Substitutions in a nanobody against a Paenibacillus DUF4440 protein

The starting design was a 115-residue nanobody, modelled against a DUF4440 domain-containing protein from Paenibacillus with its CDR2 loop supplying much of the contact. Every structure and effect on binding described here was computed rather than measured, and is best read as a plausible estimate.

Target sequence: MKHLLLLLAWLLAIQPVTTPEAVAKPAHANQAAPNHFPSKVSLLTHAFEKLMALEPSLDSKMQFISLDWQMTDWKLSEDERNELIEHFHTKYGVEILFDSYHQLKEKNKQDPKTNSLYGILLNIEKLEIHSPESVTVIGGKYRSPLGAAGFTATWKKTKDGWEVVKVTDHWIS

Starting nanobody: QVQLQESGGGLVQAGGSLRLSCAASGSISSLSRITWYRQAPGKQREWVATMLSSSIIFYASSVEGRFTLSRDNAKNTVYLQMNSLKPEDTAVYYCNLLQDFTEYWGQGTQVTVSS

The two are predicted to dock like this:
């Protein structure tokens, strides 16, 4: 038992994952961003997209995506929150929420028999800003007690946009 | 390497409470995942609870509302508070830690709930 679980953990050791840098914009308008610190919404969008890309099998019949960064000190204006909603709703076609795990439970978004969520929770637990060009994200994608994945990953801002340069922890529940 | 030692098990009457501890010999990373399993005689090991982050803790439906998983990083210790215990909670309880792509298991602690 212990050796089998250990082997699975080693097999899940993951190489850096590359995601598209462009948010859901027209493909023909893909120019490199100016070389200065991007907005908070841009970084959160990129980080949530990277989390959403984890374990696509968790997406089956999802009714929502909840974007949760409440454990961070970052605050977004109503317009900035609407940017996140528009991006994820346009791309995934489901309701977009800003609820934590606890809030989802209180709103009956979890099956009480199985403890599975009716949708996906994307949670950023911590953002460590090392510089305007280097950010470490600790976060996860959660569907159920046995259906989750997460990482600690570092983004670096380049002339071509944000790129994941390091993954120090990648796990699948 | 990290070694895990469970403690706090014992005999308790139904309706009672126990607090299990899982002490680590080394530092527990804030990025580690912590799971409790249990195994009753003649049965397969059963998942009890997993802490995936400080704010995301999943519980098996059989223990939801009765058990609470927590951690104290300063003491390198994980806790499972078990309230309203039932005879069906009788089992050996195992602490599991996934840290730096390595999985660590404790040797287990016996919990016996009498009616």
């Amino acid at each position: 038992m212990k050796h089998l679980l250990l082997l699975l953990a080693w097999l899940l050791a993951i190489q850096p994952v590359t995601t598209p840098e462009a948010v859901a914009k027209p493909a023909h308008a893909n120019q490199a961003a100016p070389n200065h610190f991007p907005s908070k919404v841009s970084l959160l969008t990129h980080a949530f997209e990277k989390l959403m890309a984890l374990e696509p099998s968790l997406d089956s019949k999802m009714q929502f995506i909840s974007l949760d960064w409440q454990m961070t000190d970052w605050k977004l204006s109503e317009d900035e929150r609407n940017e996140l909603i528009e991006h994820f709703h346009t791309k995934y076609g489901v309701e977009i929420l800003f609820d934590s795990y606890h809030q989802l439970k209180e709103k009956n978004k979890q099956d009480p028999k199985t403890n599975s969520l009716y949708g996906i929770l994307l949670n950023i637990e911590k953002l460590e800003i090392h510089s305007p060009e280097s950010v470490t994200v600790i976060g996860g994608k959660y569907r159920s007690p046995l259906g989750a994945a997460g990482f600690t990953a570092t983004w670096k801002k380049t002339k071509d946009g944000w790129e994941v340069v390091k993954v120090t922890d990648h796990w699948i529940s | 390497q990290v070694q895990l030692q469970e403690s706090g098990g014992g005999l308790v009457q139904a309706g009672g409470s126990l607090r299990l501890s899982c002490a680590a010999s080394g530092s527990i990373s804030s990025l580690s995942r912590i799971t409790w399993y249990r195994q009753a005689p003649g049965k397969q090991r059963e998942w009890v609870a997993t802490m995936l982050s400080s704010s995301i803790i999943f519980y098996a439906s059989s223990v939801e509302g009765r058990f609470t998983l927590s951690r104290d990083n300063a003491k390198n210790t994980v806790y499972l508070q078990m309230n309203s215990l039932k005879p069906e909670d009788t089992a050996v309880y195992y602490c599991n830690l996934l840290q730096d792509f390595t999985e660590y298991w404790g040797q287990g602690t016996q919990v016996t709930v009498s009616s």

Residues are numbered sequentially along each chain, not by an antibody scheme. In CDR2, Leu52 lay against target Tyr142 and Trp171, Ile56 against target Tyr101, Leu121, Asn123 and Tyr142, and Phe58 against target Tyr101, Ser144 and Pro145, while Ser54 hydrogen-bonded to target Glu125. Leu31 in CDR1 met target Ile138, Thr152 and Asp169, and Phe101 in CDR3 met target His170. From the framework, Trp47 rested on target Pro145 and Glu64 formed a salt bridge with target Lys105. Each step altered the best design so far, the incumbent, and was judged against it.

The first step made Arg33→Phe/Thr102→Val, in CDR1 and CDR3, where neither original residue had a consistent contact with the target. The pair was predicted to impair binding. The variant could not be placed reliably on the target, so its contacts offered no explanation, and the starting design stayed.

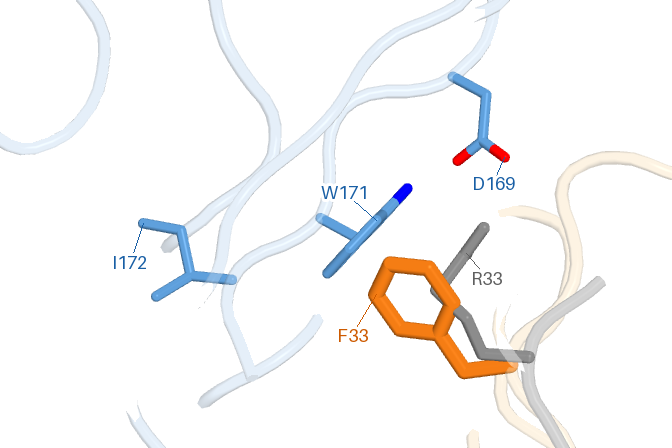
Arg33→Phe overlaid on the earlier pose, with the old side chain in gray, the new one in orange and target Asp169, Trp171 and Ile172 in blue. Only one of the repeated predictions is pictured each time, with dashes for its possible hydrogen bonds; the text goes by what most predictions agree on, which may be fewer bonds.

Step two made Leu31→Phe/Ser55→Gly. The leucine lay against target Ile138, Thr152 and Asp169, and the CDR2 serine grazed target Met71, Tyr101 and Asn123. Predicted affinity decreased, and the pair was dropped. No dependable binding geometry emerged, and this step alone could not separate the added bulk of phenylalanine from the added flexibility of glycine.

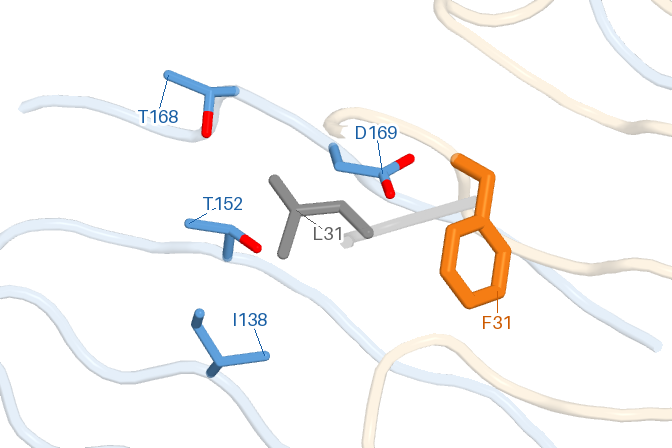
Leu31→Phe overlaid on the earlier pose, beside target Ile138, Thr152, Thr168 and Asp169.

Step three, Leu52→Phe, changed the CDR2 residue touching target Tyr142 and Trp171. This variant was predicted to bind far better and became the incumbent. The ring kept both partners and added target Pro145, Leu146 and Ala148. Elsewhere, hydrogen bonds appeared from binder Arg33 to target Ser173, and from binder Thr50 and Ser61 to the target backbone at Pro145 and Pro112, respectively, while binder Ser54 lost its bond to target Glu125. The broad aromatic ring probably filled this largely nonpolar site more fully than leucine, letting neighboring residues settle against the target.

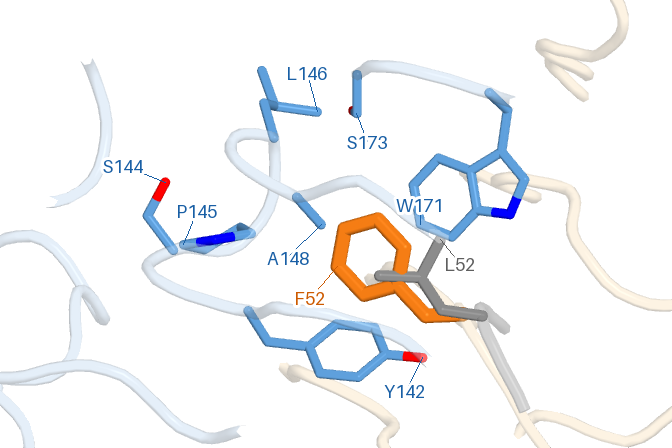
Leu52→Phe among target Tyr142, Ser144, Pro145, Leu146, Ala148, Trp171 and Ser173.

Step four made Ser55→Lys/Tyr59→Ile at CDR2 positions that only brushed target Tyr101 and Asn115, respectively. Predicted affinity was essentially unchanged, and neither substitution was kept. Lys55 reached target Met71, the Ile59 backbone hydrogen-bonded to target Asn115, and binder Phe58 picked up target Leu117. Binder Asp100 was no longer close to the like charge of target Asp169, but binder Leu31 lost a backbone hydrogen bond to target Trp171, so gains and losses may have cancelled.

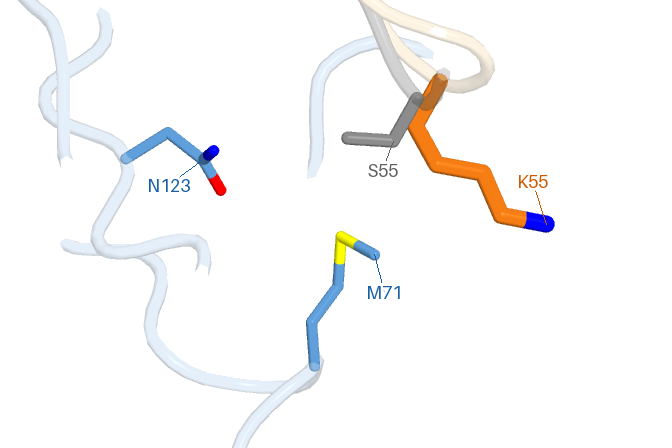
Ser55→Lys near target Met71 and Asn123.

In step five, Ser30→Met/Ser53→Thr replaced a CDR1 serine with no regular partner and a CDR2 serine in faint contact with target Glu125. The modelled interface improved, and both substitutions joined Phe52 in the incumbent. Met30 now lay on target Ile138, and Thr53 fitted against target Glu125. Methionine offers a long nonpolar chain suited to isoleucine, while threonine adds a methyl group without giving up the hydroxyl. Either or both may have supplied the benefit.

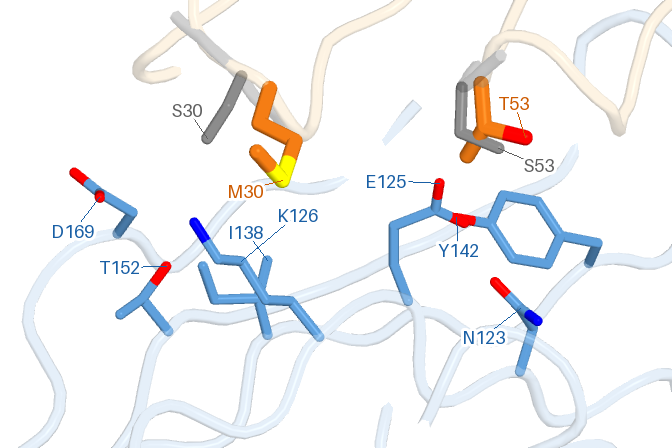
Ser30→Met/Ser53→Thr with target residues including Glu125, Lys126, Ile138 and Tyr142.

Step six tried Ser55→Gly alone, at a serine that skimmed target Tyr101 and Glu125. Predicted affinity decreased sharply. Gly55 had no lasting contact, and although binder Ser54 gained a hydrogen bond to target Tyr142, CDR1 loosened: Met30 and Leu31 both left target Ile138, and Leu31 also left target Phe151. Since lysine had been tolerated here, the hydroxyl seemed dispensable. More likely, glycine's backbone freedom altered the loop and the way the nanobody sat.

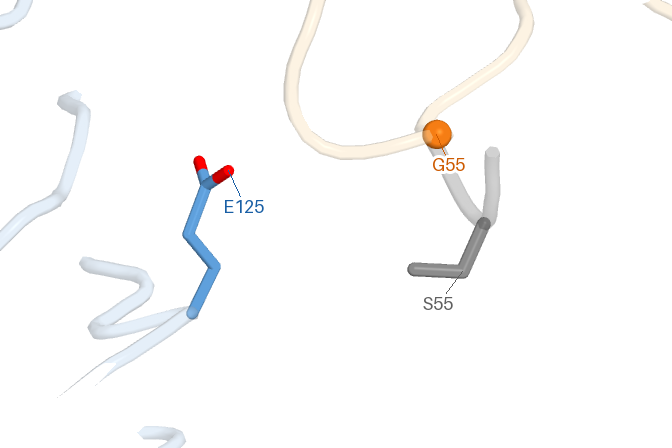
Ser55→Gly beside target Glu125.

Step seven, Ser54→Asp, changed the neighboring serine, by then only in marginal contact with target Glu125. The variant was predicted to bind about as well as the incumbent and was not adopted. Asp54 made no persistent contact, which may explain why a negative charge in the vicinity of a glutamate carried no evident cost.

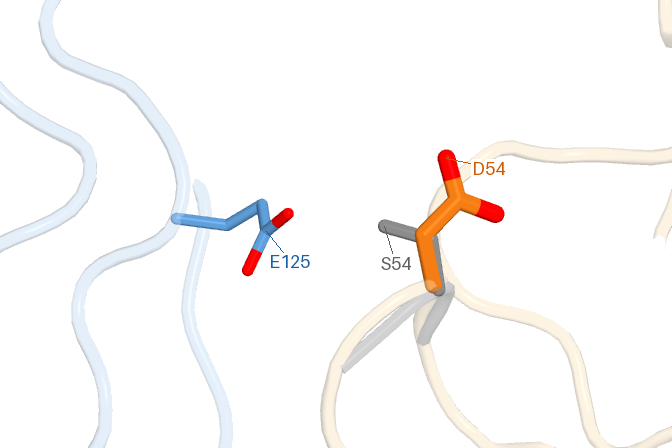
Ser54→Asp beside target Glu125.

Step eight made Ile57→Gly at a CDR2 residue whose backbone hydrogen-bonded to target Tyr101. The substitution was expected to reduce affinity. The bond survived, so direct contacts did not account for the result. Isoleucine favors an extended backbone, and glycine may have left this stretch less well organized for binding.

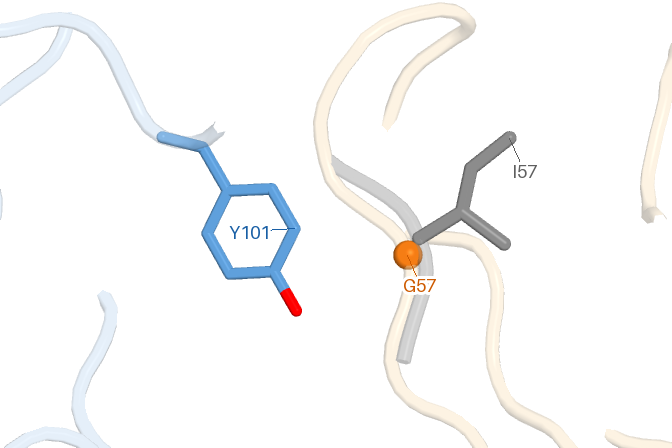
Ile57→Gly beside target Tyr101.

Step nine made Ser32→Gln/Ile57→Gly, changing that same backbone-bonded isoleucine along with a CDR1 serine that lightly touched target Trp171. The pair was predicted to impair binding severely, and no reliable pose was found. The drop exceeded that for Gly57 alone, suggesting that the larger glutamine added a penalty, at least in this combination.

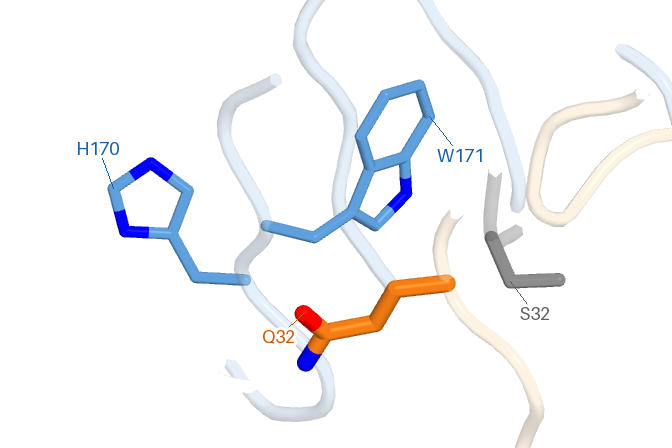
Ser32→Gln near target His170 and Trp171.

Step ten made Phe52→Glu/Asp100→Gln. The phenylalanine sat among target Tyr142, Pro145, Leu146, Ala148 and Trp171, and the CDR3 aspartate lay near the similarly charged target Asp169. The variant was predicted to bind far worse, and its position on the target was uncertain. Putting a carboxylate in the ring's nonpolar site probably outweighed any relief of repulsion at position 100, although neither substitution was tested alone.

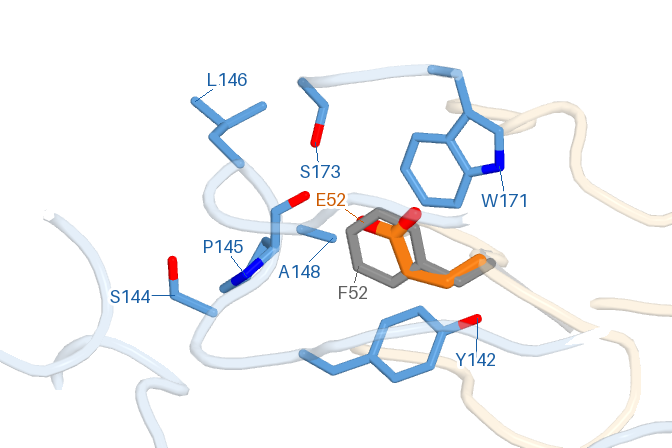
Phe52→Glu among target Tyr142, Ser144, Pro145, Leu146, Ala148, Trp171 and Ser173.

Step eleven, Leu31→Tyr, replaced a leucine that in the incumbent nestled against target Ile138, Gly139, Gly150, Phe151 and Trp171. Predicted affinity held about level, and leucine was retained. Tyr31 hydrogen-bonded to target Thr152 and lay against target Asp169 and Trp171. Binder Phe52 gained target Ser173 and binder Asp100 no longer crowded target Asp169, but binder Met30 and Thr53 lost their packing on target Ile138 and Glu125. The ring apparently exchanged one set of contacts for another of similar worth.

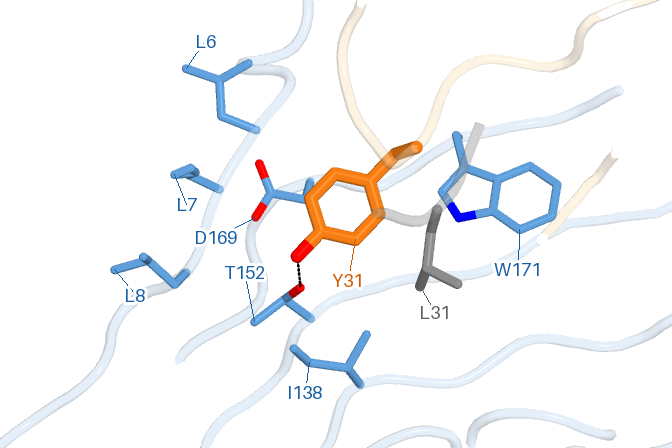
Leu31→Tyr with target residues including Ile138, Thr152, Asp169 and Trp171.

In step twelve, Phe52→Tyr added a hydroxyl to the ring surrounded by target Tyr142, Pro145, Leu146, Ala148 and Trp171. No clear change in affinity was expected, so phenylalanine stayed. Tyr52 kept most of the packing and hydrogen-bonded to target Ser173 and to the target backbone from Ser144 through Gly147. Polar groups must give up water to bond within an interface, and the new bonds may only have repaid that cost.

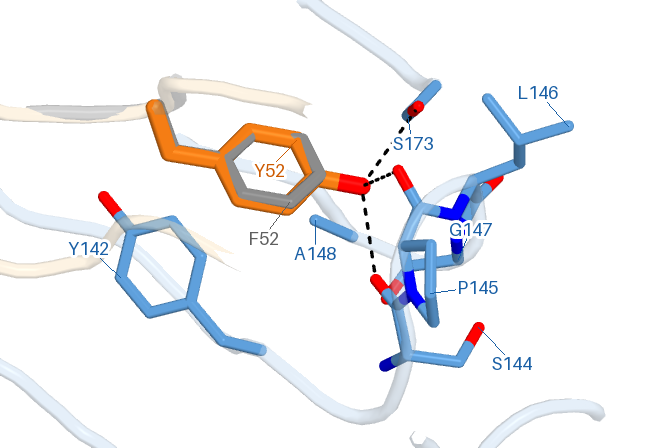
Phe52→Tyr beside target Tyr142, Ser144 through Ala148, and Ser173.

Step thirteen made Ser32→Gly/Asp100→Phe, replacing the serine that grazed target Trp171 and the aspartate near target Asp169. The modelled interface deteriorated greatly. Phe100 rested on target Asp169 and binder Phe52 reached target Ser173, but Gly32 had no stable partner. Binder Met30 and Leu31 lost target Ile138, and Leu31 also lost target Phe151. These losses echoed step six and might reflect a glycine loosening CDR1, though the bulky Phe100 could equally have shifted the binder.

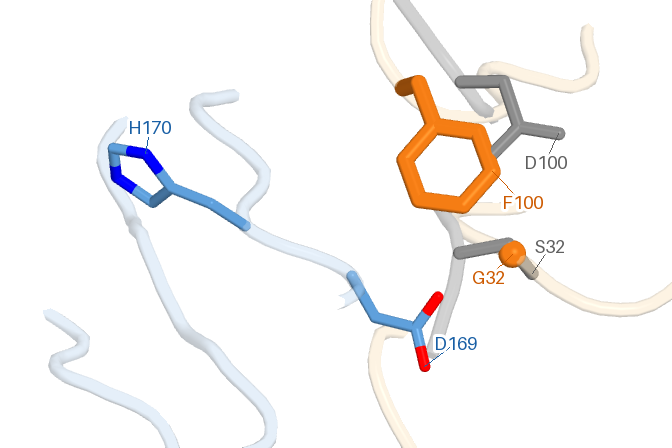
Ser32→Gly/Asp100→Phe near target Asp169 and His170, with the earlier binder overlaid on the new pose.

Step fourteen tried Leu31→Phe alone, at the leucine touching target Ile138, Gly139, Gly150, Phe151 and Trp171. Predicted binding was comparable to that of the incumbent, which remained. Like tyrosine, Phe31 lay against target Asp169 and Trp171, with the same gains and losses elsewhere, so the tyrosine hydroxyl had probably mattered little. The result also pointed toward Gly55 as the liability in step two, although that step used a different background.

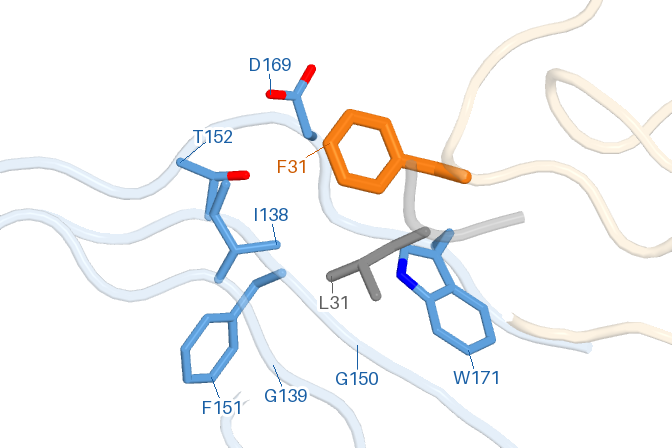
Leu31→Phe among target Ile138, Gly139, Gly150, Phe151, Thr152, Asp169 and Trp171.

Step fifteen, Phe101→Leu, replaced the CDR3 ring lying across target His170, Trp171 and Ile172. Predicted affinity scarcely moved, and the substitution was not carried forward. Leu101 kept target Trp171 and Ile172 but lost His170, suggesting that a smaller hydrophobic side chain was enough here.

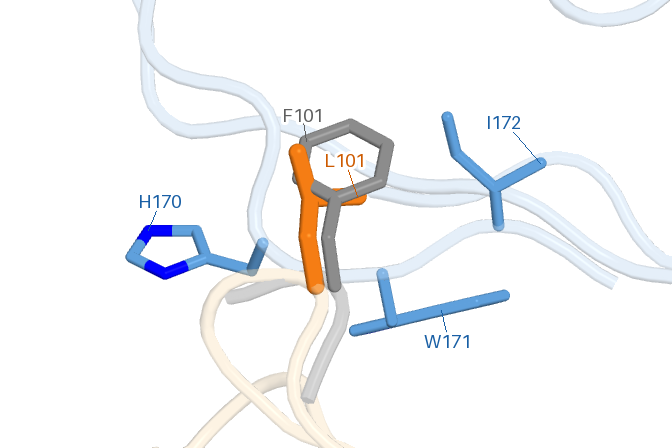
Phe101→Leu against target His170, Trp171 and Ile172.

Step sixteen made Leu31→Lys/Arg33→Lys. The leucine occupied the patch around target Ile138 and Phe151, while the arginine leaned on target Leu146 and hydrogen-bonded to target Ser173. The pair was expected to reduce affinity greatly. Lys31 touched only target Asp169, and Lys33 kept the hydrogen bond but lost the packing. Binder Met30 parted from target Ile138 and binder Thr50 from target Pro145, though binder Phe52 gained target Ser173. A charge at the nonpolar patch and the loss of arginine's broad, flat end were both plausible causes.

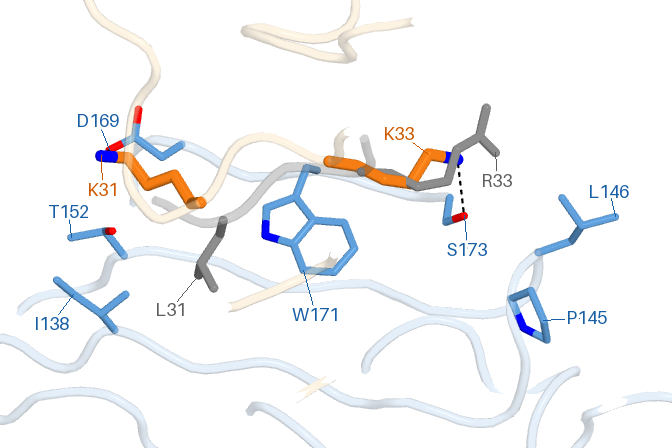
Leu31→Lys/Arg33→Lys with target residues including Ile138, Leu146, Asp169 and Ser173.

Step seventeen made Ile57→Leu at the residue bonded through its backbone to target Tyr101. The variant was predicted to bind much as before, and isoleucine stayed. The bond persisted, as it had with glycine, so this position seemed to benefit from a side chain without requiring isoleucine's exact shape.

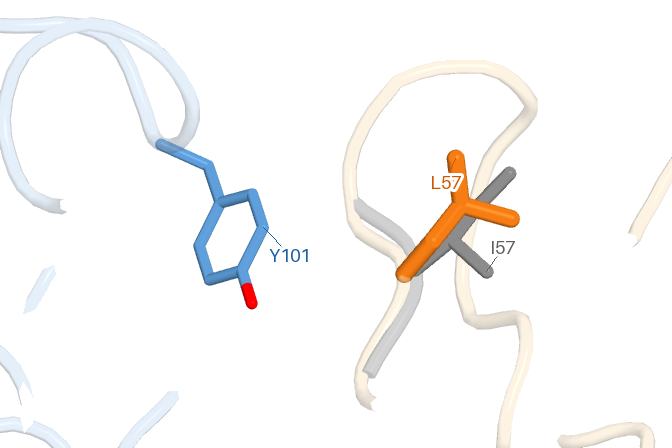
Ile57→Leu beside target Tyr101.

The best design overall was the incumbent from step five, carrying Ser30→Met/Leu52→Phe/Ser53→Thr. It was predicted to bind far better than the start, and its interface was modelled with confidence.

Final nanobody: QVQLQESGGGLVQAGGSLRLSCAASGSISMLSRITWYRQAPGKQREWVATMFTSSIIFYASSVEGRFTLSRDNAKNTVYLQMNSLKPEDTAVYYCNLLQDFTEYWGQGTQVTVSS

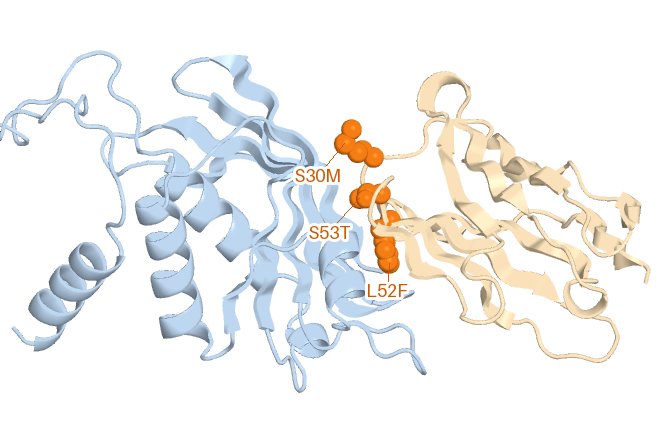
The final complex, with the target in pale blue, the binder in pale orange and the side chains from Ser30→Met/Leu52→Phe/Ser53→Thr as orange spheres.

Above all, the predictions favored an aromatic ring, phenylalanine or tyrosine, at binder position 52, among target Tyr142, Pro145, Ala148 and Trp171. They accepted leucine or an aromatic residue at binder position 31 and phenylalanine or leucine at 101, and they preferred Met30 with Thr53, facing target Ile138 and Glu125, to the original serines. Binder Trp47, Thr50, Ile56 and Phe58 covered the surface around target Tyr101 and Pro145, and binder Glu64 paired with target Lys105, though none of these was varied. Binder Arg33 seemed worth keeping for its contacts with target Leu146 and Ser173, but was only changed in pairs.

The predictions disfavored glycine at binder positions 55 and 57, even though those side chains did little direct packing. With less certainty, because the substitutions came in pairs, they also argued against Glu52, Lys31 and replacing Ser32. Extra hydrogen bonds alone brought no clear predicted gain, and the favored designs combined fuller nonpolar packing with a CDR1 that stayed against the target.